# Reworking a Nanobody Against a Ubiquitin-like Domain, One Mutant at a Time

The target was a ubiquitin-like domain-containing protein from Paenibacillaceae; the binder was a nanobody, a single antibody domain.

Target: MIFLYVYEQGNPPALCLPVNPEDKWAEFKQVIGGLYKLNADEAKMTYFDEPFTPQDDRTLAELGIKHKGLLKIVG

Starting binder: QVQLVESGGGSVQAGGSLRLSCAASGYTYGIYVMAWFRQAPGKGDERVAVIEIASGITNYADSVKGRFTISQDNAKNTVYLQMNSLKPEDTALYYCASLSRTGNGPLKFNWGQGTQVTVSS

Folding the sequences together gives this model.
């Protein structure tokens, strides 16, 4: 279990979410879509301000997400 | 399966107050975030208030800052939205949402059915 900060550009503050590094993106993206009322497949994201291009079949760990990471929704 | 039940909606004159409740039931192994959203006619959904359960950290939409307060009663698995100084623009269907986990399963986002708030001038 790790903490991931999720932030929507222009909508502070970030939310601190407890996530399992072994969770798949396919499952986690539904949380993003519900929480921010957006289509997670079309959203543009960064991780620590670098472009983040997830794949549904990858785990959060395989995507490089770590404890206290910062995932931003930028478009 | 977590179920969310809103209550406390109704009609009130501008300047009035209402208190909404959202009770969570079912498997509540870990509720991490509770939020209130609203949908007004002709507008998209707006996240009105959010609370991180463990930390107590809250956030509000600019449109309700200073007038609305989200709070929690963890003994009852319930969050509240205290709405003061209501305006006709606050008229909307208000619904709560939770972010929770059951056991070692995936994090899930759940919605309630909503409660109507109508503010007349």
């Amino acid at each position: 279990m790790i903490f991931l900060y999720v932030y929507e550009q222009g909508n502070p503050p970030a939310l601190c979410l407890p996530v399992n590094p072994e969770d798949k993106w396919a499952e986690f993206k539904q949380v993003i879509g519900g929480l921010y009322k957006l289509n997670a497949d079309e959203a543009k994201m960064t991780y620590f301000d670098e472009p983040f291009t997830p794949q549904d079949d990858r785990t959060l760990a395989e995507l490089g997400i770590k404890h206290k990471g910062l995932l931003k929704i930028v478009g | 399966q977590v179920q969310l039940v809103e209550s406390g909606g109704g009609s009130v004159q501008a300047g009035g107050s209402l208190r909404l409740s959202c009770a969570a039931s079912g498997y509540t192994y870990g509720i991490y975030v509770m939020a209130w959203f609203r949908q007004a006619p002709g507008k998209g959904d707006e996240r009105v208030a959010v609370i991180e359960i463990a930390s107590g950290i809250t956030n509000y939409a600019d449109s309700v800052k200073g007038r609305f307060t989200i709070s929690q009663d963890n003994a009852k698995n319930t969050v509240y939205l205290q709405m003061n100084s209501l305006k006709p623009e606050d008229t909307a269907l208000y619904y709560c949402a939770s972010l929770s986990r059951t056991g070692n399963g995936p994090l899930k986002f759940n919605w309630g059915q909503g409660t109507q708030v109508t503010v007349s001038s």

Residues were numbered sequentially along each chain. All structures and all gains, losses and ties described here were computed, not measured in a laboratory.

The site on the target combined a strand (L15 to V19), a helix (E27 to Y36) and nearby loops carrying M1, P13, N20, D23 and K37. It was largely greasy, with charged residues at its edges. In the starting model, the binder's CDR3 covered most of it: L99 reached L17 and V31, F109 lay on G34 and L35, and R101 paired with D23. From CDR2, E52 hydrogen-bonded to the backbone of C16. In the framework, D45 formed a salt bridge with K37.

Each mutant was compared with the baseline, the best design so far.

## 1. Y32→M

This change in CDR1 swapped an aromatic side chain for a flexible, greasy one. The mutant was a poorer predicted binder, so the baseline stayed as it was. Y32 had rested on the target's P18, whereas M32 had no reliably modelled position. Losing a defined contact with the proline may explain the drop.

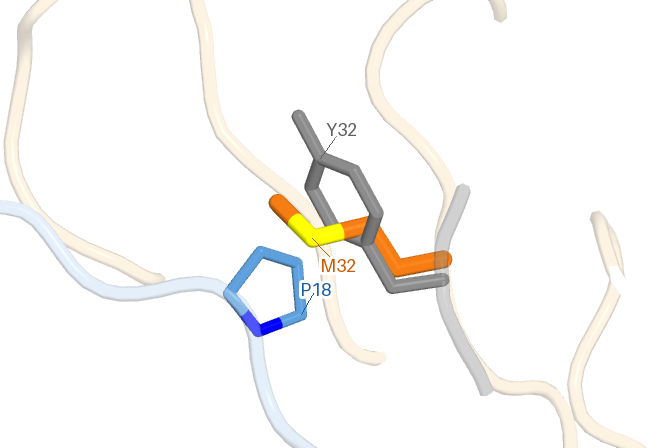
Close-up of Y32→M, with the old side chain gray, the new one orange and the target's P18 blue. The close-ups each come from a single predicted structure, whose polar contacts are dashed; some don't hold up in repeat predictions, and the text doesn't count them.

## 2. Y32→H with F109→L

One change was in CDR1, the other in CDR3. Together they were computed to be highly favorable, and both were carried forward. H32 kept the contact with the target's P18, while L109 held G34 and L35 and added V31. The D45 salt bridge with K37 and R101's contact with M1 disappeared from the model. The better fit of L109 to the greasy helix may have contributed, but the pair was tested only together, so neither change can take the credit.

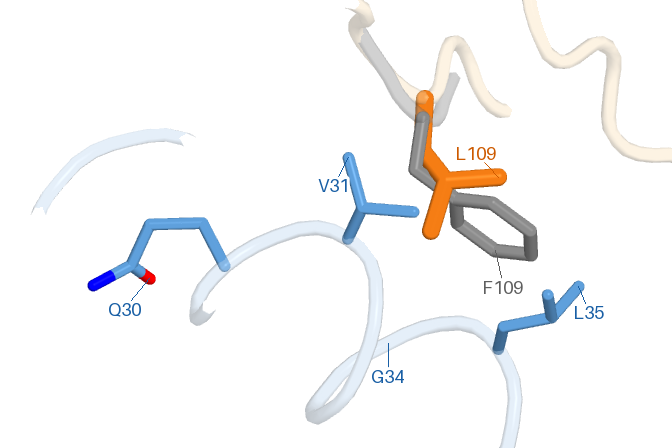
Close-up of F109→L beside the target's Q30, V31, G34 and L35.

## 3. N104→H

This CDR3 change put an aromatic ring in place of a small amide. It was computed to be neutral, and the baseline kept N104. Both side chains only grazed the target's N20, which probably left little to gain or lose.

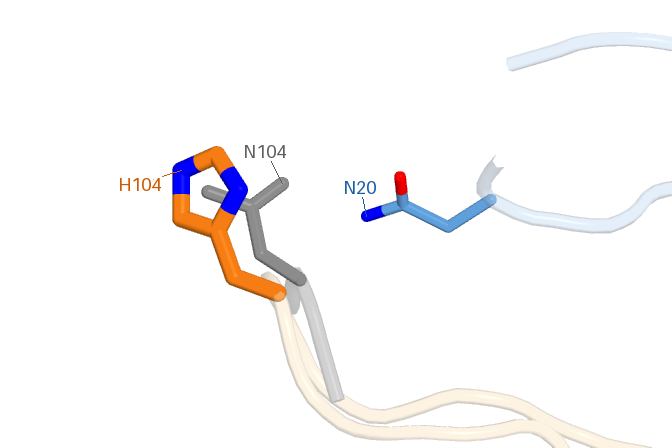
Close-up of N104→H beside the target's N20.

## 4. L109→V

Here a CDR3 leucine was shortened to valine. The mutant underperformed in silico by a wide margin, and L109 was retained. V109 still touched the target's V31 and L35 but lost G34. Valine is smaller than leucine, so it may have filled this greasy patch less well.

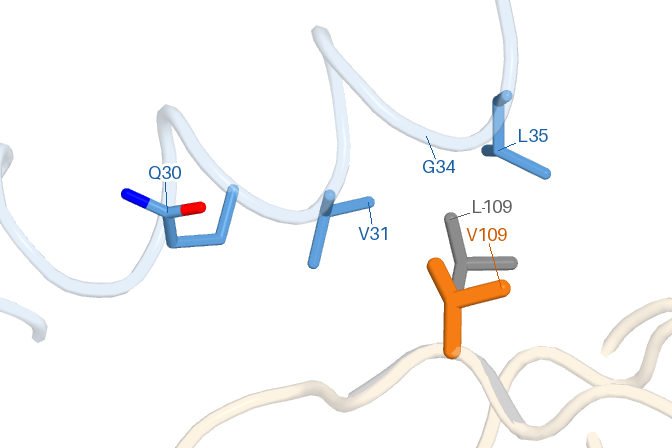
Close-up of L109→V beside the target's Q30, V31, G34 and L35.

## 5. L109→I

Isoleucine has the same number of carbons as leucine but branches closer to the backbone. This mutant came out level with the baseline in silico and was not carried forward. I109 kept only G34 of L109's three target contacts. Nearby, the binder's L99 gained L35 and lost L17, a trade that may have evened things out.

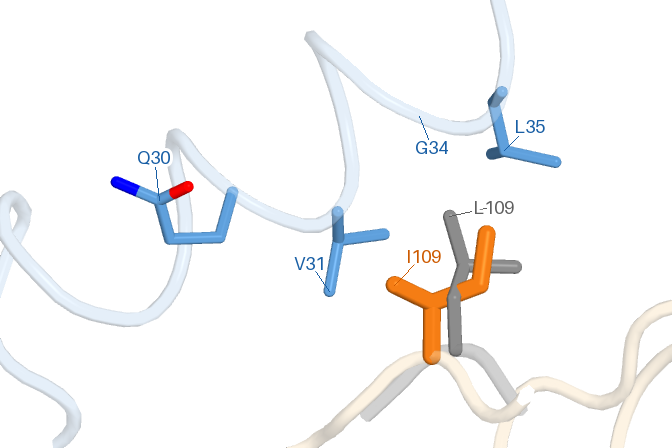
Close-up of L109→I beside the target's Q30, V31, G34 and L35.

## 6. R101→E

This change reversed a charge in CDR3. Even so, the mutant was predicted to bind about as well as the baseline, which kept R101. R101 had formed a salt bridge with the target's D23; E101 made no steady contact, and L99 lost L17. The contacts do not explain why so little changed.

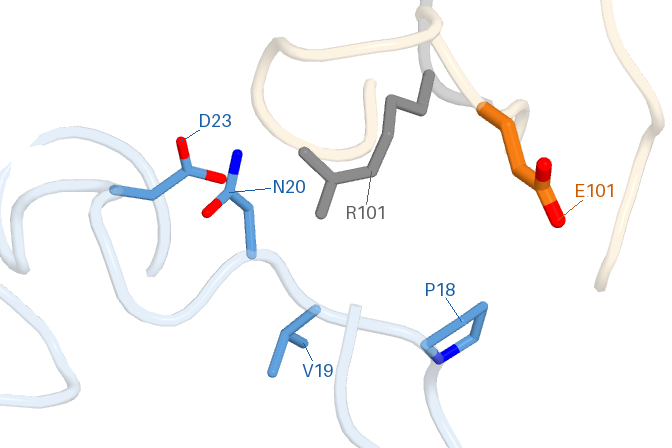
Close-up of R101→E beside the target's P18, V19, N20 and D23.

## 7. K108→T

A long, charged CDR3 side chain became a short, polar one. The effect was computed to be neutral, and K108 stayed. Either residue made only slight contact with the target's V31, so this position probably contributed little through its side chain.

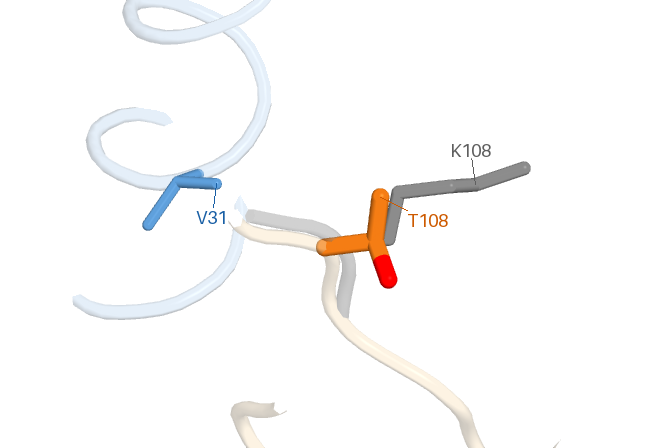
Close-up of K108→T beside the target's V31.

## 8. G105→S

This change gave a bare CDR3 glycine a small hydroxyl side chain. The mutant outperformed the baseline in silico, and S105 was carried forward. S105 itself made no steady contact, while G105 had only brushed the target's D23. Elsewhere, D45 regained its salt bridge with K37, and R101 again touched M1. Serine is usually less flexible than glycine, so a steadier loop is one possible reason.

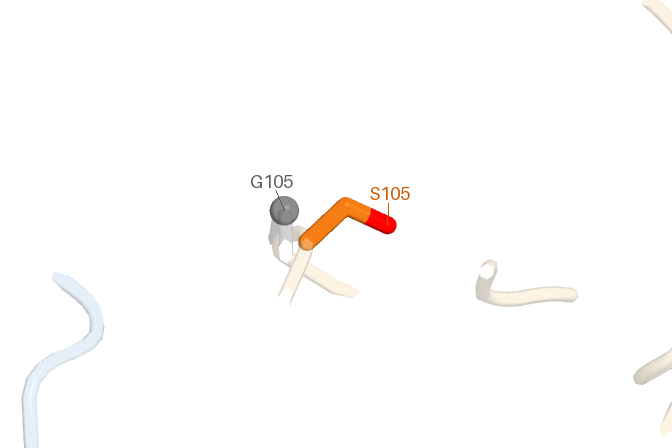
Close-up of G105→S, with no target residue close enough to be drawn.

## 9. S105→V with L109→I

Two CDR3 changes were made together, one replacing the new serine with a greasy residue. The double mutant was computed to be neutral, and neither change was kept. V105 found no steady contact, and I109 touched only the target's G34. L99 gained L35 and L107 gained V31, but D45 lost its salt bridge with K37 and R101 lost M1. These gains and losses may have offset each other; the separate effects are unknown.

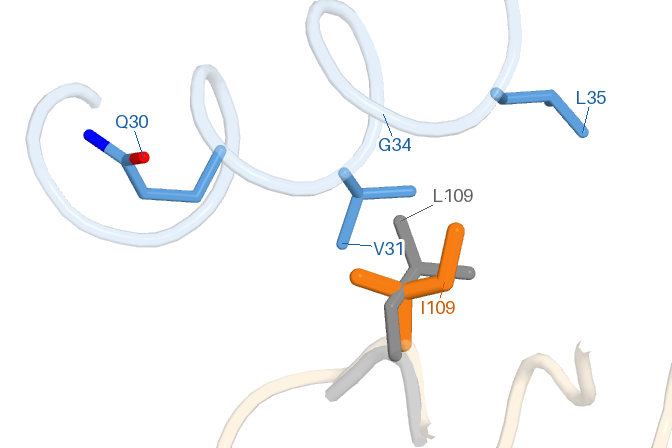
Close-up of L109→I, from the double mutant, beside the target's Q30, V31, G34 and L35.

## 10. I57→F

This CDR2 change introduced a larger, aromatic side chain. It was computed to be unfavorable, and I57 was retained. F57 settled more firmly against the target's P13 than I57 had. However, the side chain of N59 lost a hydrogen bond to the backbone of N11, and R101 lost M1. The extra bulk may have disturbed neighboring contacts.

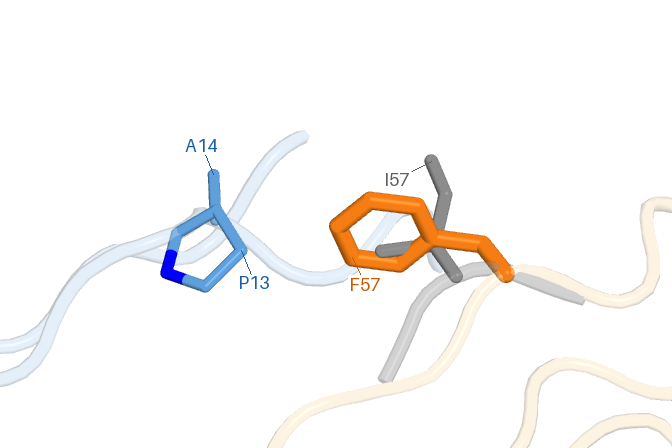
Close-up of I57→F beside the target's P13 and A14.

## 11. R101→K

This CDR3 change kept the positive charge but altered the group carrying it. The mutant was a better predicted binder, and K101 joined the baseline. R101 had touched only the target's M1; K101 touched M1, P18 and V19 and hydrogen-bonded to N20. In addition, S105 made a backbone hydrogen bond to N20, L99 gained L35, and L107 gained P18. Lysine's slimmer end group may have suited this mix of greasy and polar neighbors.

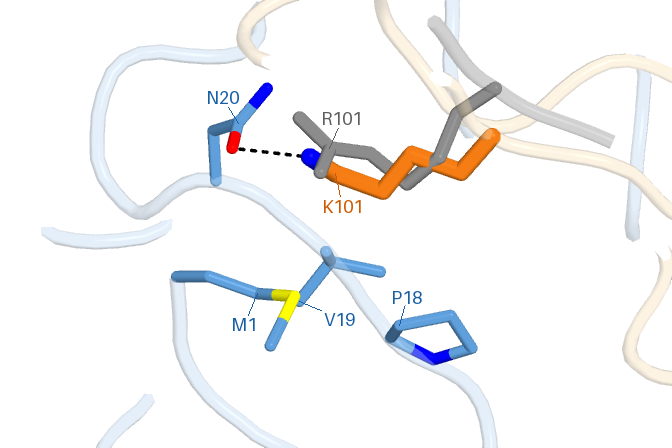
Close-up of R101→K beside the target's M1, P18, V19 and N20.

## 12. E52→V

An acidic CDR2 side chain was replaced by a small, greasy one. The mutant underperformed in silico by a large margin, and E52 stayed. E52 had hydrogen-bonded to the backbone of the target's C16 and rested against that residue; V52 merely skimmed L15. Valine's side chain cannot form hydrogen bonds, which probably accounts for much of the predicted loss.

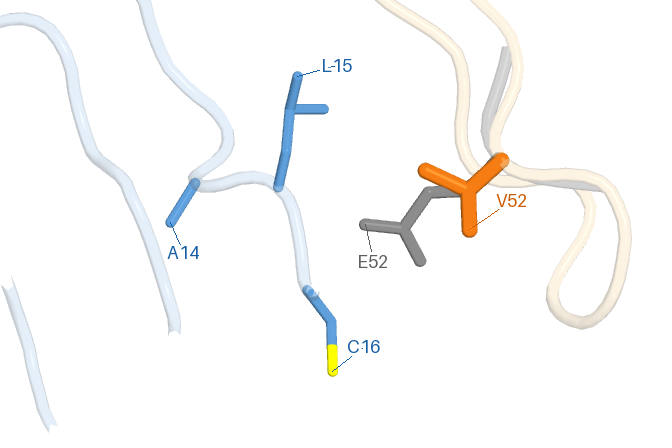
Close-up of E52→V beside the target's A14, L15 and C16.

## 13. K101→W

This change placed a large aromatic group at the newly improved CDR3 position. It was computed to be highly unfavorable, and K101 was kept. W101 still covered the target's M1 and P18 but lost V19 and the hydrogen bond to N20. The backbone hydrogen bonds from N104 and S105 to N20 also vanished. H32 gained L17 and a hydrogen bond to the backbone of C16, apparently too little to compensate. Tryptophan's bulk may have displaced the loop.

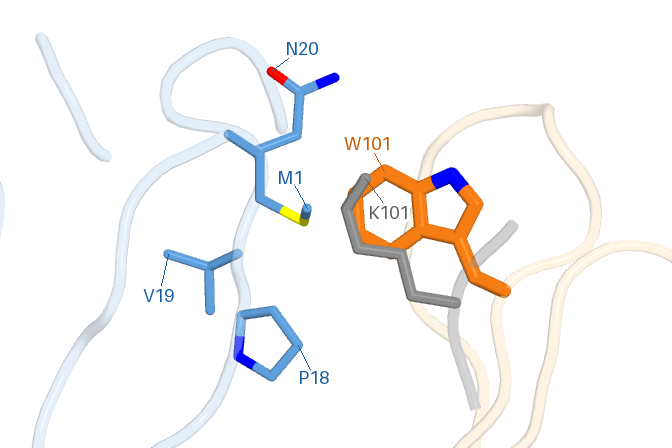
Close-up of K101→W beside the target's M1, P18, V19 and N20.

## 14. L109→F

This mutant brought back the starting design's aromatic residue in CDR3. It was a far poorer predicted binder, so L109 remained. By this stage L109 touched only the target's G34, whereas F109 reached V31, G34 and L35, and L107 gained V31. The contacts alone therefore do not explain the result, although the larger ring may have fitted poorly.

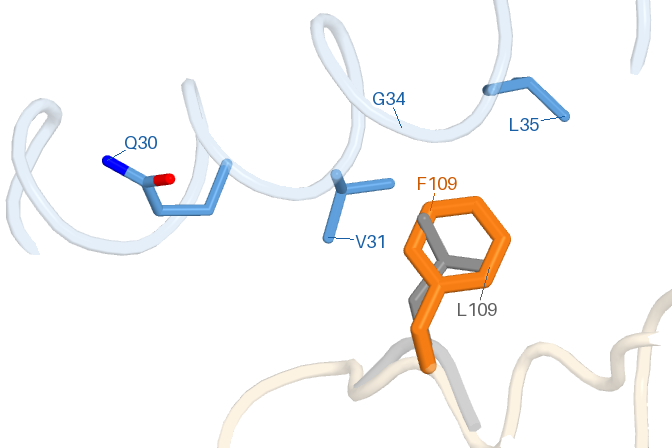
Close-up of L109→F beside the target's Q30, V31, G34 and L35.

## 15. K101→H

The CDR3 lysine gave way to a shorter side chain with an aromatic ring. The mutant underperformed in silico, and K101 was retained. H101 held on to the target's M1 but lost P18, V19 and the hydrogen bond to N20. S105's backbone hydrogen bond to N20, L99's contact with L35 and L107's with L17 were lost too. The shorter reach of histidine may be the cause.

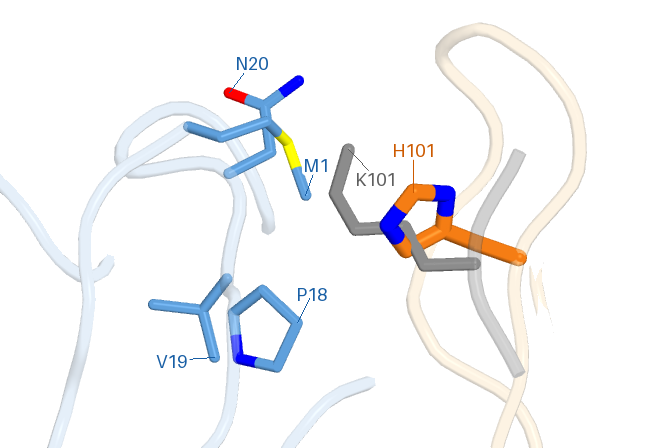
Close-up of K101→H beside the target's M1, P18, V19 and N20.

## 16. L109→I

This CDR3 change was tried again, now with S105 and K101 in place. The mutant outperformed the baseline in silico, and I109 was carried forward. Both residues touched the target's G34. L107 gained V31, while V50 lost L15. The modest shift in contacts does not clearly explain the gain, though the surrounding loop had changed since the earlier attempts.

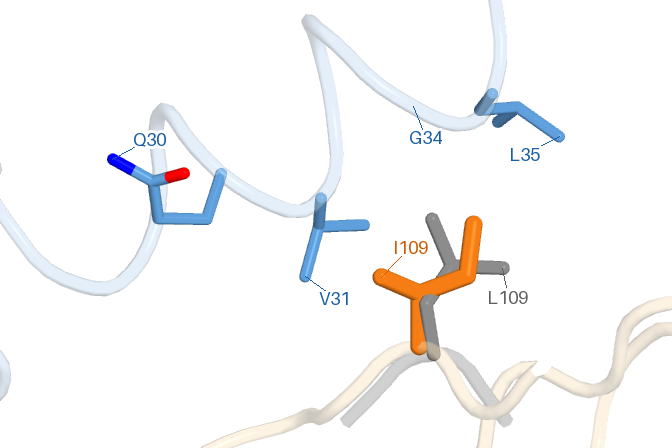
Close-up of L109→I beside the target's Q30, V31, G34 and L35.

## 17. P106→N

A rigid CDR3 proline was exchanged for a polar amide. The mutant was a poorer predicted binder, and P106 stayed. N106 gained hydrogen bonds to the target's N20 and D23 but lost its contact with E27. Meanwhile, K101 lost V19 and its hydrogen bond to N20, and S105 lost its backbone hydrogen bond there. Giving up proline's rigidity may have unsettled the loop.

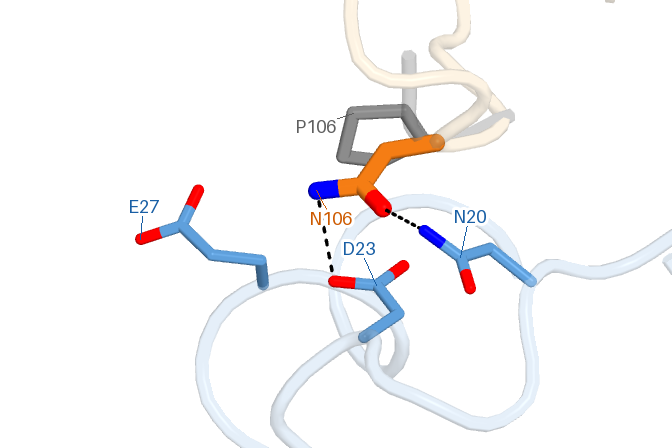
Close-up of P106→N beside the target's N20, D23 and E27.

## 18. T58→P with L99→Y

One change was in CDR2, the other in CDR3. The pair was computed to be unfavorable, and neither was adopted. Y99 gained the target's P18, including a hydrogen bond to its backbone, but lost L35. P58 lost T58's slight contact with P13, and N59 lost its hydrogen bond to the backbone of P12. Those losses may have outweighed the gains, but the two changes cannot be separated.

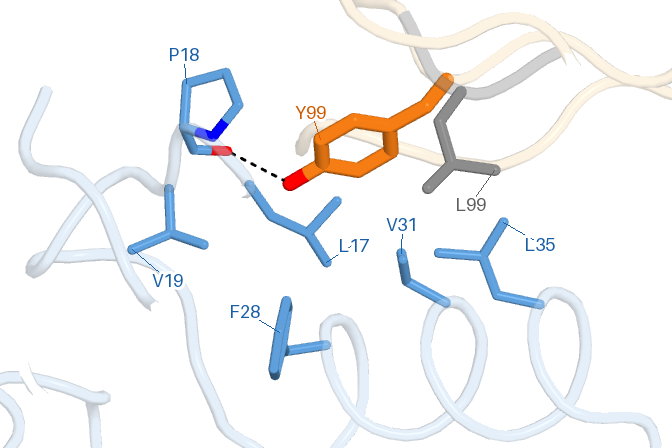
Close-up of L99→Y beside the target's L17, P18, V19, F28, V31 and L35.

## 19. N104→S

This CDR3 change shortened a polar side chain. It was computed to be neutral, leaving N104 in the baseline. Both residues made the same backbone hydrogen bond to the target's N20, which may be why the side chain mattered little.

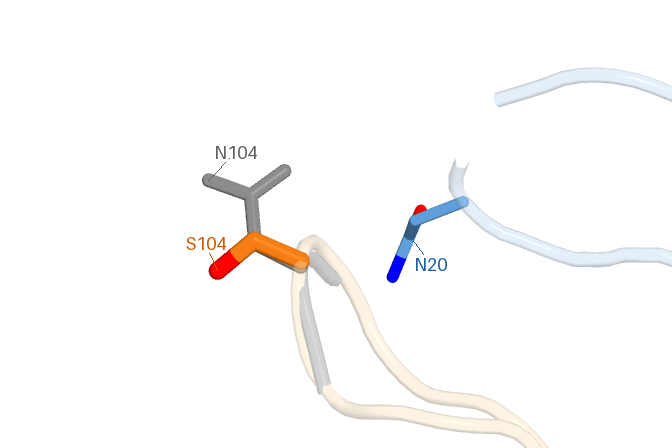
Close-up of N104→S beside the target's N20.

## The final design

The overall best design carried Y32→H, R101→K, G105→S and F109→I, and was a far better predicted binder than the starting nanobody.

Final binder: QVQLVESGGGSVQAGGSLRLSCAASGYTYGIHVMAWFRQAPGKGDERVAVIEIASGITNYADSVKGRFTISQDNAKNTVYLQMNSLKPEDTALYYCASLSKTGNSPLKINWGQGTQVTVSS

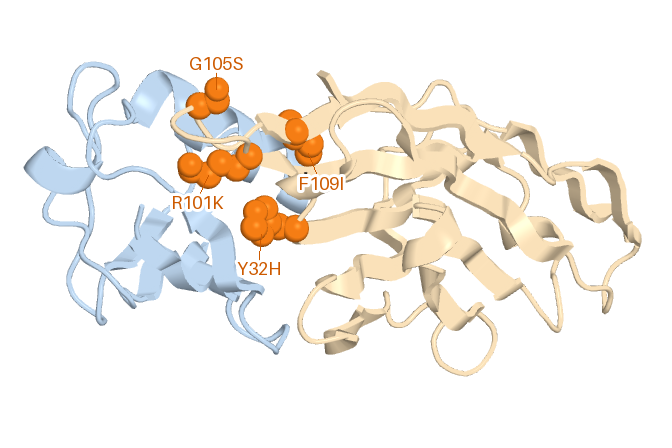
The whole final complex, with the target pale blue, the binder pale orange and the changed side chains as orange spheres.

## What this target wants from a binder

The predictions favored a CDR3 that was greasy in the middle and polar where it met N20. Position 109, against the helix, favored a mid-sized greasy side chain: isoleucine was best in the final setting, while valine and phenylalanine each fell far behind leucine. Position 101 favored lysine, which combined greasy contacts with a hydrogen bond to N20; histidine and especially tryptophan did worse.

At position 52, the acidic side chain that hydrogen-bonded to C16's backbone was worth keeping, and greasy valine was worth avoiding. Proline at 106 and isoleucine at 57 were also better left alone. Serine at 105 helped, even without a direct side-chain contact at first. Positions 104 and 108 tolerated the changes tried.

Some lessons remain open. Histidine at 32 arrived with a change at 109, and tyrosine at 99 was tested only alongside proline at 58. More contacts did not always mean a better prediction: a new side chain also had to leave its neighbors' contacts intact.